# A minibinder for a DUF1874 domain-containing protein

The starting design is a 73-residue minibinder of strands and two helices, with no reliably defined position on its target, a DUF1874 domain-containing protein from the Terrabacteria group. All structures and binding effects here are computed, not measured.

Target: MTRKSDLPLLLLDNSSVMTAMNQGEYKCTNLSFEEARSILELYGDDVICGFTNPAIESIIFEHLGISSRHYPYKSIRNMRPNQDAIVFKLYVTPSETQPIIEVEGVEAKKIQNVYVYCQFVNRKPEA

Starting binder: SVIFSLEIGNIRIDFNDGRGEATIRPKKGASELEKFRALNLIQPPGERVDITEEELEEYQEYYRRLMEILENR

Co-folded model of the target and the binder:
């Protein structure tokens, strides 16, 4: 993939994508984590975090292997024409299998399965 | 090319070849619930991730609030 936008890449979650996508046309493409990682490498430091929950950043960046990266945060109200974004959606489902981990005499359990979905979104340029 | 089109309230969605590509056109007045539903129609299968209990608790509270807002409007 070649970068065709001179605007920063936006990182969005379930909530911020809804405020970022107002009127306009948005081309959406499913991504694997490998593809998401490649897009992040393509943009380098020219990335803005629009996550509404910092916990999402921790989860996503650790999984992508970029926990050392730091991007400025902004509240995203509108994607600009020809701006790119990656949307990360996290869903939690109950797990039927829960490991029990004893810590200081108290059992702790891993009770959830977390699934992450990635989409690439481009707001199309205006004609 | 567009395979078919769908409307969800004030949002038009054109699906292109294959499962991973669509164009979403929110109209003026499109609600957050409509946008949520539209984005979920083109969502790929998820990838499992490991998280800490603290991260999970923070995300569960955030997600619960989000879903309540969406369902109550």
């Amino acid at each position: 993939m070649t970068r065709k936008s001179d605007l920063p890449l936006l990182l969005l979650d379930n909530s911020s994508v809804m405020t970022a996508m107002n009127q306009g046309e948005y081309k959406c493409t499913n991504l694997s984590f490998e593809e998401a990682r490649s897009i992040l490498e393509l943009y380098g430091d020219d990335v803005i975090c629009g996550f509404t929950n910092p916990a999402i950043e921790s989860i996503i960046f650790e999984h992508l292997g970029i926990s050392s990266r730091h991007y400025p945060y902004k509240s995203i109200r509108n994607m600009r024409p020809n701006q790119d974004a990656i949307v990360f959606k996290l869903y939690v489902t109950p797990s039927e299998t829960q490991p029990i981990i004893e810590v200081e005499g108290v059992e702790a359990k891993k009770i959830q399965n977390v699934y992450v979905y990635c989409q690439f979104v481009n707001r199309k340029p205006e004609a | 090319s567009v395979i078919f089109s769908l409307e969800i309230g004030n949002i038009r969605i054109d699906f292109n070849d294959g499962r991973g590509e669509a164009t979403i056109r929110p109209k003026k007045g499109a609600s957050e619930l409509e946008k949520f539903r539209a984005l979920n129609l083109i969502q790929p299968p998820g990838e499992r991730v490991d998280i800490t209990e603290e991260e999970l608790e923070e995300y569960q509270e955030y997600y619960r609030r989000l879903m309540e807002i969406l369902e109550n409007r």

Each step makes one or more swaps in the running best, initially the starting binder, and is compared with it.

## The binder's loops, third strand and second helix

Will the target be bound less tightly after L56F?

Prediction: No, about equally tightly. F56, in the second helix, rests against target V92 and Q112, but brings no clear advantage and is not kept.

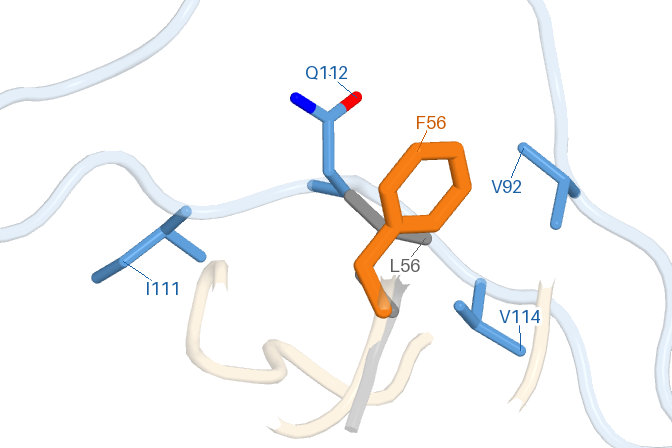
L56F near target V92 and Q112, with the old side chain gray, the new one orange and target residues blue. These views use one predicted model apiece and draw its polar contacts as dashes; the discussion ignores those that don't recur across predictions.

Suppose E47Q were present. Would this become a poorer binder?

Prediction: No, about as good as before. Loop residue Q47 touches target F33 and pairs backbones with target V116, yet the start remains the running best.

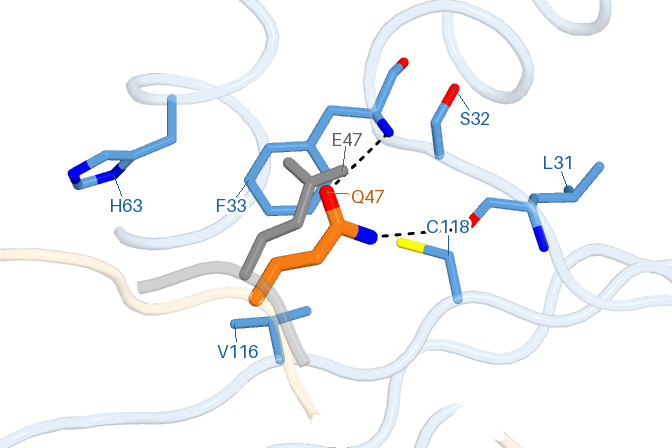
E47Q near target F33, H63 and V116.

Is binding worse or better with K27T?

Prediction: Neither; essentially unchanged. The binder's placement is uncertain with either loop residue, so contacts offer no explanation.

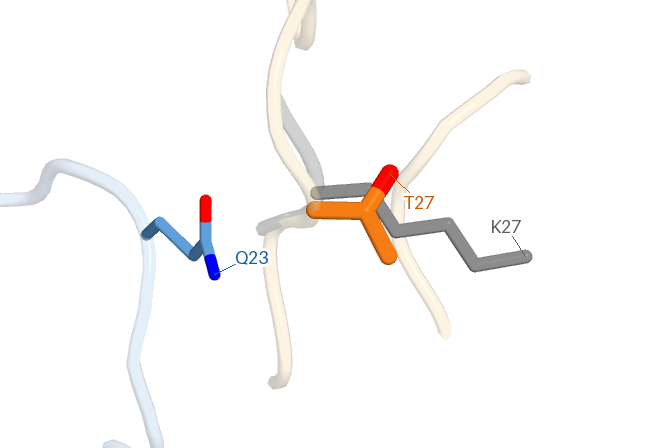
K27T near target Q23.

With T23L+K28Y+Q43S+E47L, is binding tightened or loosened?

Prediction: Loosened, by the look of it. These strand and loop swaps leave the placement unresolved, and none can be blamed individually.

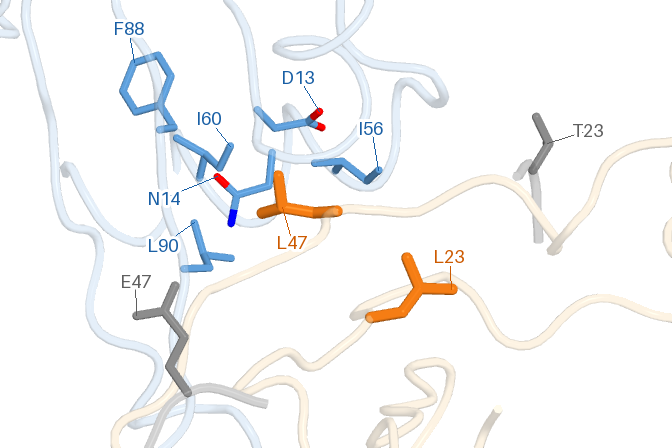
E47L and T23L near target N14, I56 and L90, with the old binder overlaid on the new pose.

Is it correct to say that the P26V variant outperforms the running best in binding the target?

Prediction: Correct, by a wide margin. The previously unplaced binder now sets V26, in its third strand, against target N22, Q23 and Y26, with a backbone hydrogen bond to target G24. Valine favors strands and has the backbone NH that proline lacks, which probably helps the strands pair. P26V is carried forward.

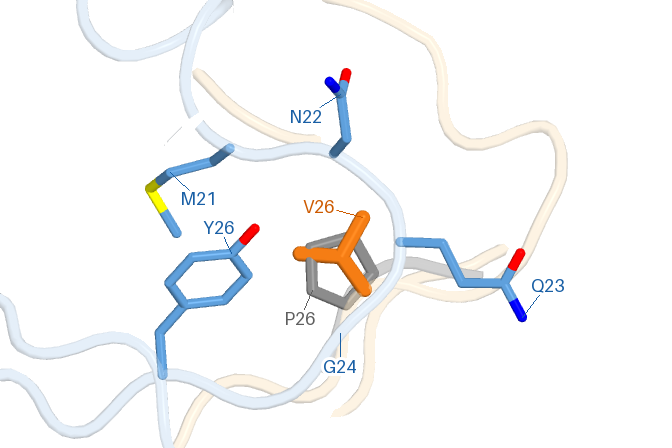
P26V near target N22, Q23, G24 and Y26.

Will the target be bound less tightly after Y62H?

Prediction: No, about equally tightly. Y62, in the second helix, hydrogen-bonds to target D13, T52 and the S15 backbone, whereas H62 simply lies against target N53 and P54. Those bonds may be dispensable while a ring remains. Y62 stays.

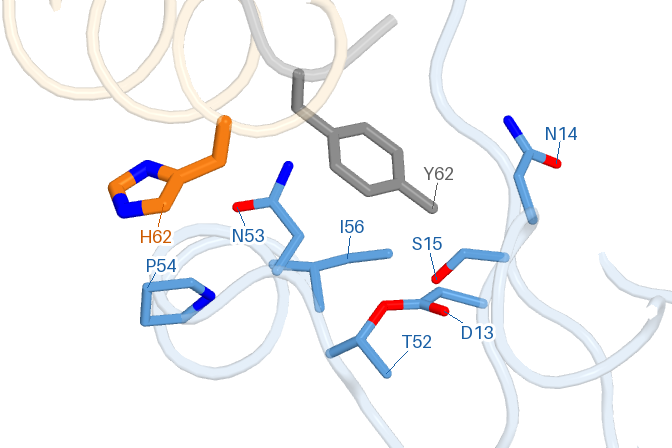
Y62H near target D13, T52, N53 and P54.

Suppose Q43L were present. Would this become a poorer binder?

Prediction: No, about as good as before. This loop position keeps target Y117 and adds target K89, but binder V49 loses target H63 and V114, possibly offsetting the gain. Q43 stays.

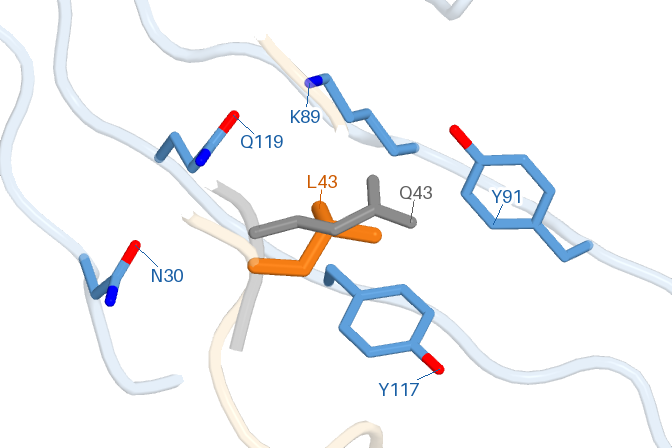
Q43L near target K89 and Y117.

Is binding worse or better with T23Y?

Prediction: Neither; essentially unchanged. Strand residue T23 grazes target Y26 and K124, while the larger Y23 leans on target K27 without evident benefit. T23 stays.

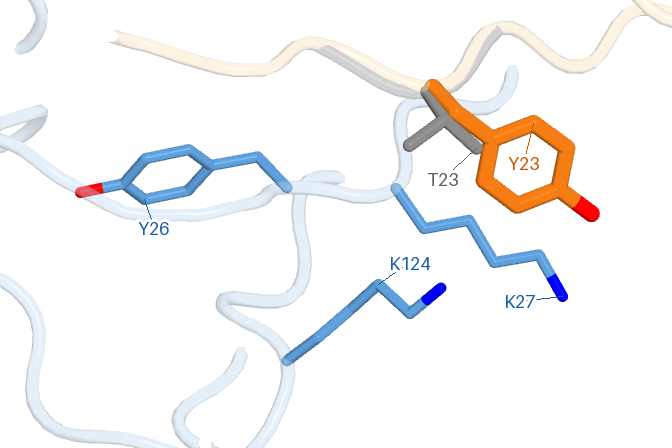
T23Y near target Y26, K27 and K124.

## Both helices and their connecting loop

With L39M+I51V+Y63E+I69E, is binding tightened or loosened?

Prediction: Greatly tightened, by the look of it. In the first helix, flexible M39 retains target V17 and M21 and also reaches target C28. In the second, E63 hydrogen-bonds to target N14, which tyrosine only brushes. V51 preserves contact with target I59 and V114, and position 69 has no lasting contact either way. M39 and E63 are plausible contributors, though this step isolates neither. All four swaps are carried forward.

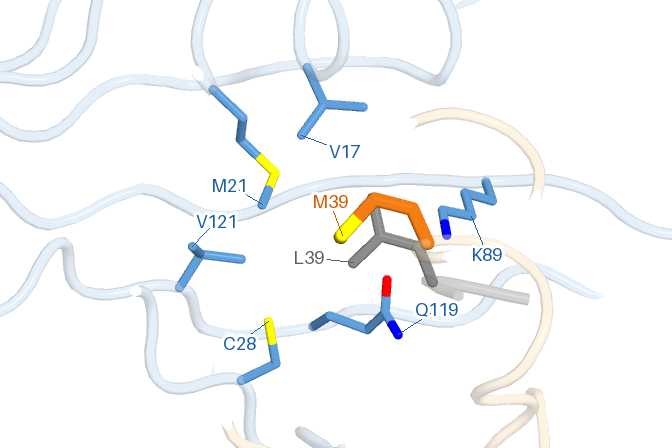
L39M near target V17, M21 and C28.

Is it correct to say that T23F+K35L+E53M+E63N outperforms the running best in binding?

Prediction: Incorrect; it underperforms. Nonpolar L35 and M53 forfeit hydrogen bonds to the target backbone, the first at M18 and M21, the second at K109. Position 63 switches from target N14 to N53, and position 23 from target E25 to K27. The lost polar contacts may outweigh the new packing.

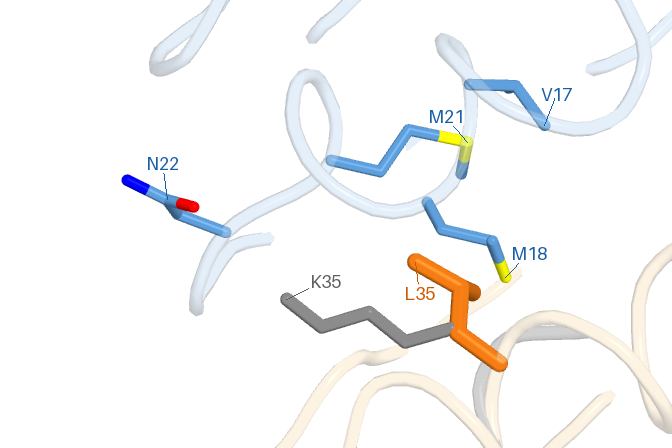
K35L near target M18 and M21.

Will the target be bound less tightly after M39E+I42A+E55W+Y59V?

Prediction: Yes, far less tightly. E39 gains a salt bridge to target K89 but loses target C28, and position 42 loses its backbone hydrogen bond to target Q119. W55 gives up target S58 and I59, while V59 gives up target N53, I56 and L90. The whole binder shifts, further obscuring which swap matters most.

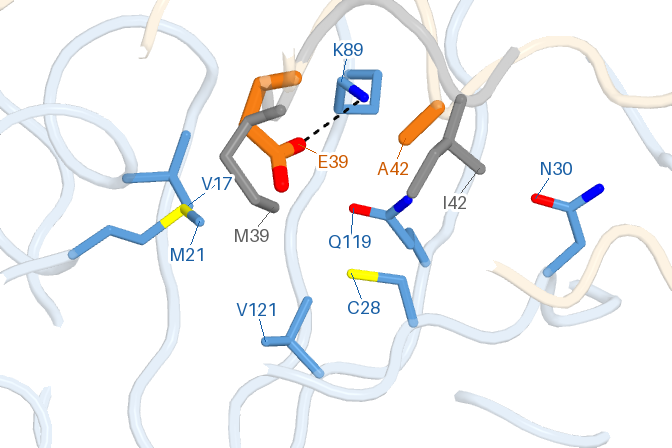
M39E and I42A near target C28, K89 and Q119.

Suppose A22Y+N40Q+E58Y+Q60L were present. Would this become a poorer binder?

Prediction: Yes, a poorer one. Y22 adds packing against target C28 and a hydrogen bond to target Q119, Q40 retains target N14, and L60 settles against target V92. However, position 58 loses target P54, and binder M39 loses target C28, perhaps crowded out by Y22.

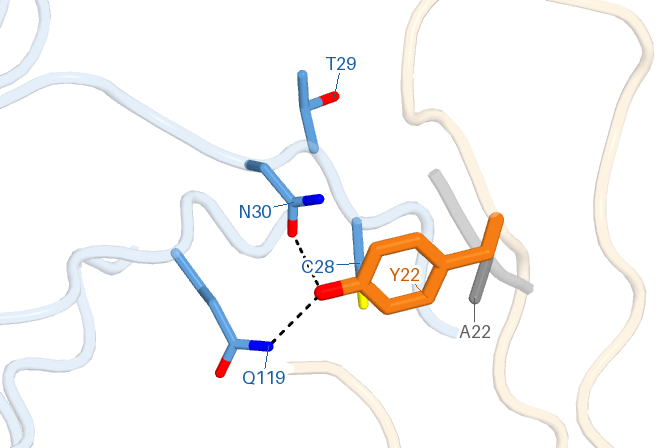
A22Y near target C28 and Q119.

Is binding worse or better with E32D+R48L+L56A+E63S?

Prediction: Worse. L48 keeps target Y115 but cannot make arginine's hydrogen bond to target N113, and the short S63 misses target N14. A56 trades target V114 for Q112. Closer contact between D32 and target M18 apparently fails to compensate.

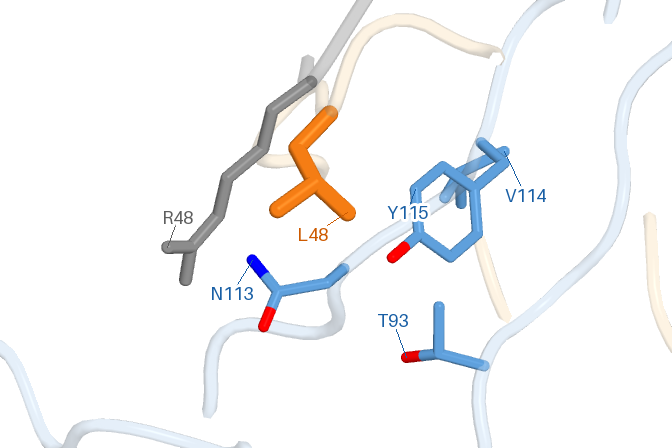
R48L near target N113 and Y115.

## The second helix and the strand edge

With Y62L, is binding tightened or loosened?

Prediction: Loosened, by the look of it. Leucine keeps target N53 and P54 but loses target S15 and T52, including the hydrogen bond to the latter. Since histidine is tolerated with similar contacts in an earlier step, a flat, polar ring may matter more than that bond.

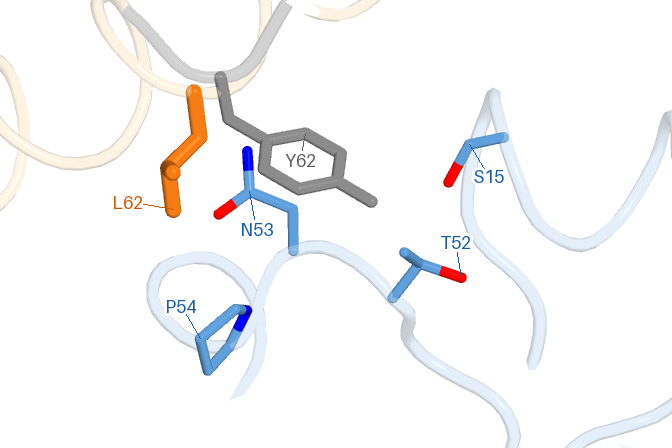
Y62L near target S15, T52, N53 and P54.

Is it correct to say that K27L+M39L+V51F+Y62M outperforms the running best in binding?

Prediction: Incorrect; it falls far short. L39 loses target C28, and M62 retains only target N53, consistent with a preference for a ring there. Bulkier F51 adds target L90, but nearby binder V49 loses target V114. Position 27 skims target Q23 either way. No single cause is isolated.

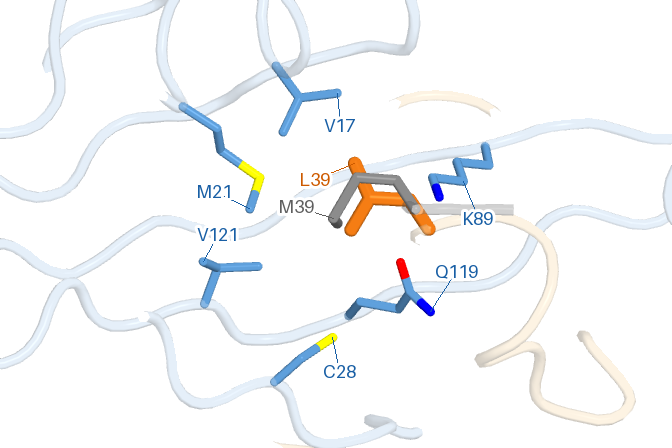
M39L near target V17, M21 and C28.

Will the target be bound less tightly after E55Q?

Prediction: No, about equally tightly. Q55 keeps target S58 and I59 and replaces a like-charge encounter with target E62 by a hydrogen bond. The contacts do not explain why this brings no gain. E55 stays.

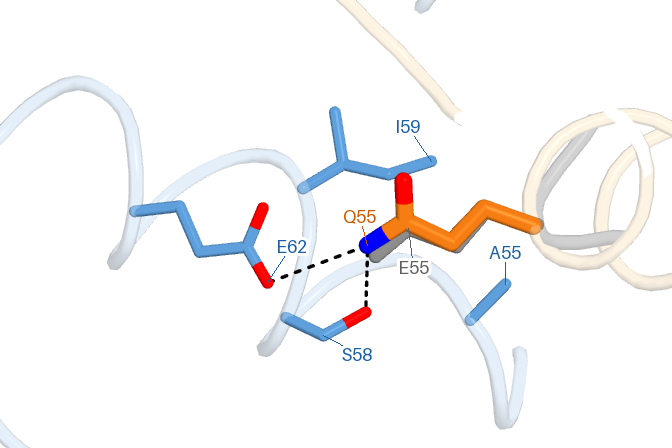
E55Q near target S58, I59 and E62.

Suppose E63K were present. Would this become a poorer binder?

Prediction: Yes, a far poorer one. The hydrogen bond to target N14 disappears and lysine finds no steady partner. Binder L56, E58 and Y59 each lose a contact too, suggesting that glutamate, a hydrogen-bond acceptor, helps seat this helix.

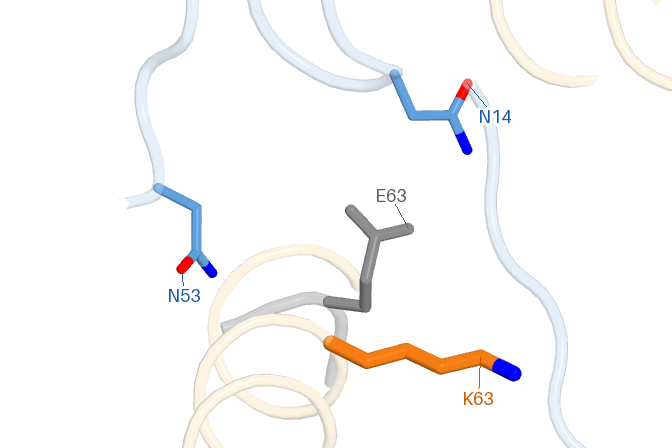
E63K near target N14 and N53.

Is binding worse or better with R19K+R25D+K28M+E63R?

Prediction: Much worse. D25 removes the salt bridge to target E25 and puts a like charge nearby, while R63 loses target N14. Loop positions 19 and 28 remain peripheral. Either charge reversal, or both, could be responsible.

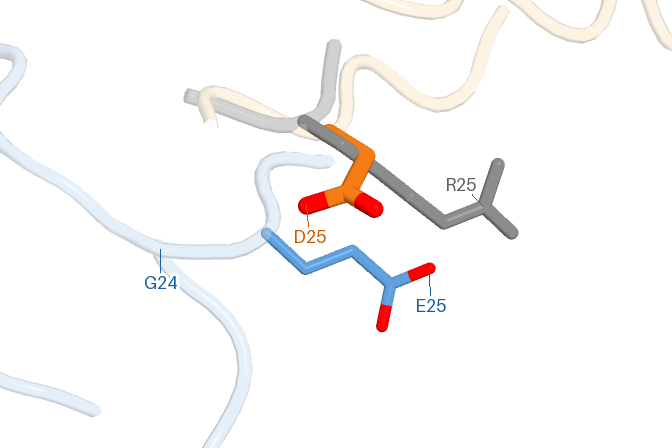
R25D near target G24 and E25.

## The whole interface

The overall best comes from the ninth step, carries P26V+L39M+I51V+Y63E+I69E, and is predicted to bind far better than the start, through a confidently modelled interface.

Final binder: SVIFSLEIGNIRIDFNDGRGEATIRVKKGASELEKFRAMNLIQPPGERVDVTEEELEEYQEYERRLMEELENR

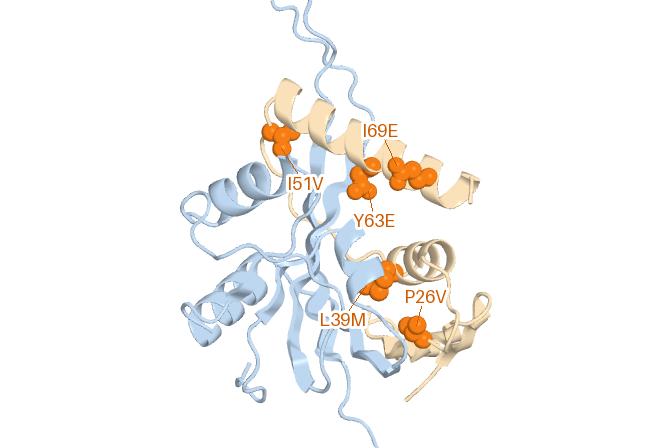
The final complex, with the target pale blue, the binder pale orange and side chains that differ from the start as orange spheres.

The predictions favor a binder strand paired with target G24, Y26 and C28, with valine at binder position 26. Single swaps also support glutamate at 63, facing target N14, and a polar ring at 62, against target N53 and P54.

Less directly, grouped swaps favor a flexible hydrophobic M39 against target V17, M21 and C28, a positive R25 opposite target E25, an aromatic Y59 against target I56 and L90, and hydrogen-bonding side chains at binder positions 35, 48 and 53. In the model, binder E47 and V49 also anchor the loop through backbone bonds to target V116 and V114.

On the binder, the predictions argue against proline at 26, leucine at 62, positive charge at 63 and, more tentatively, exchanging established polar contacts for hydrophobic bulk.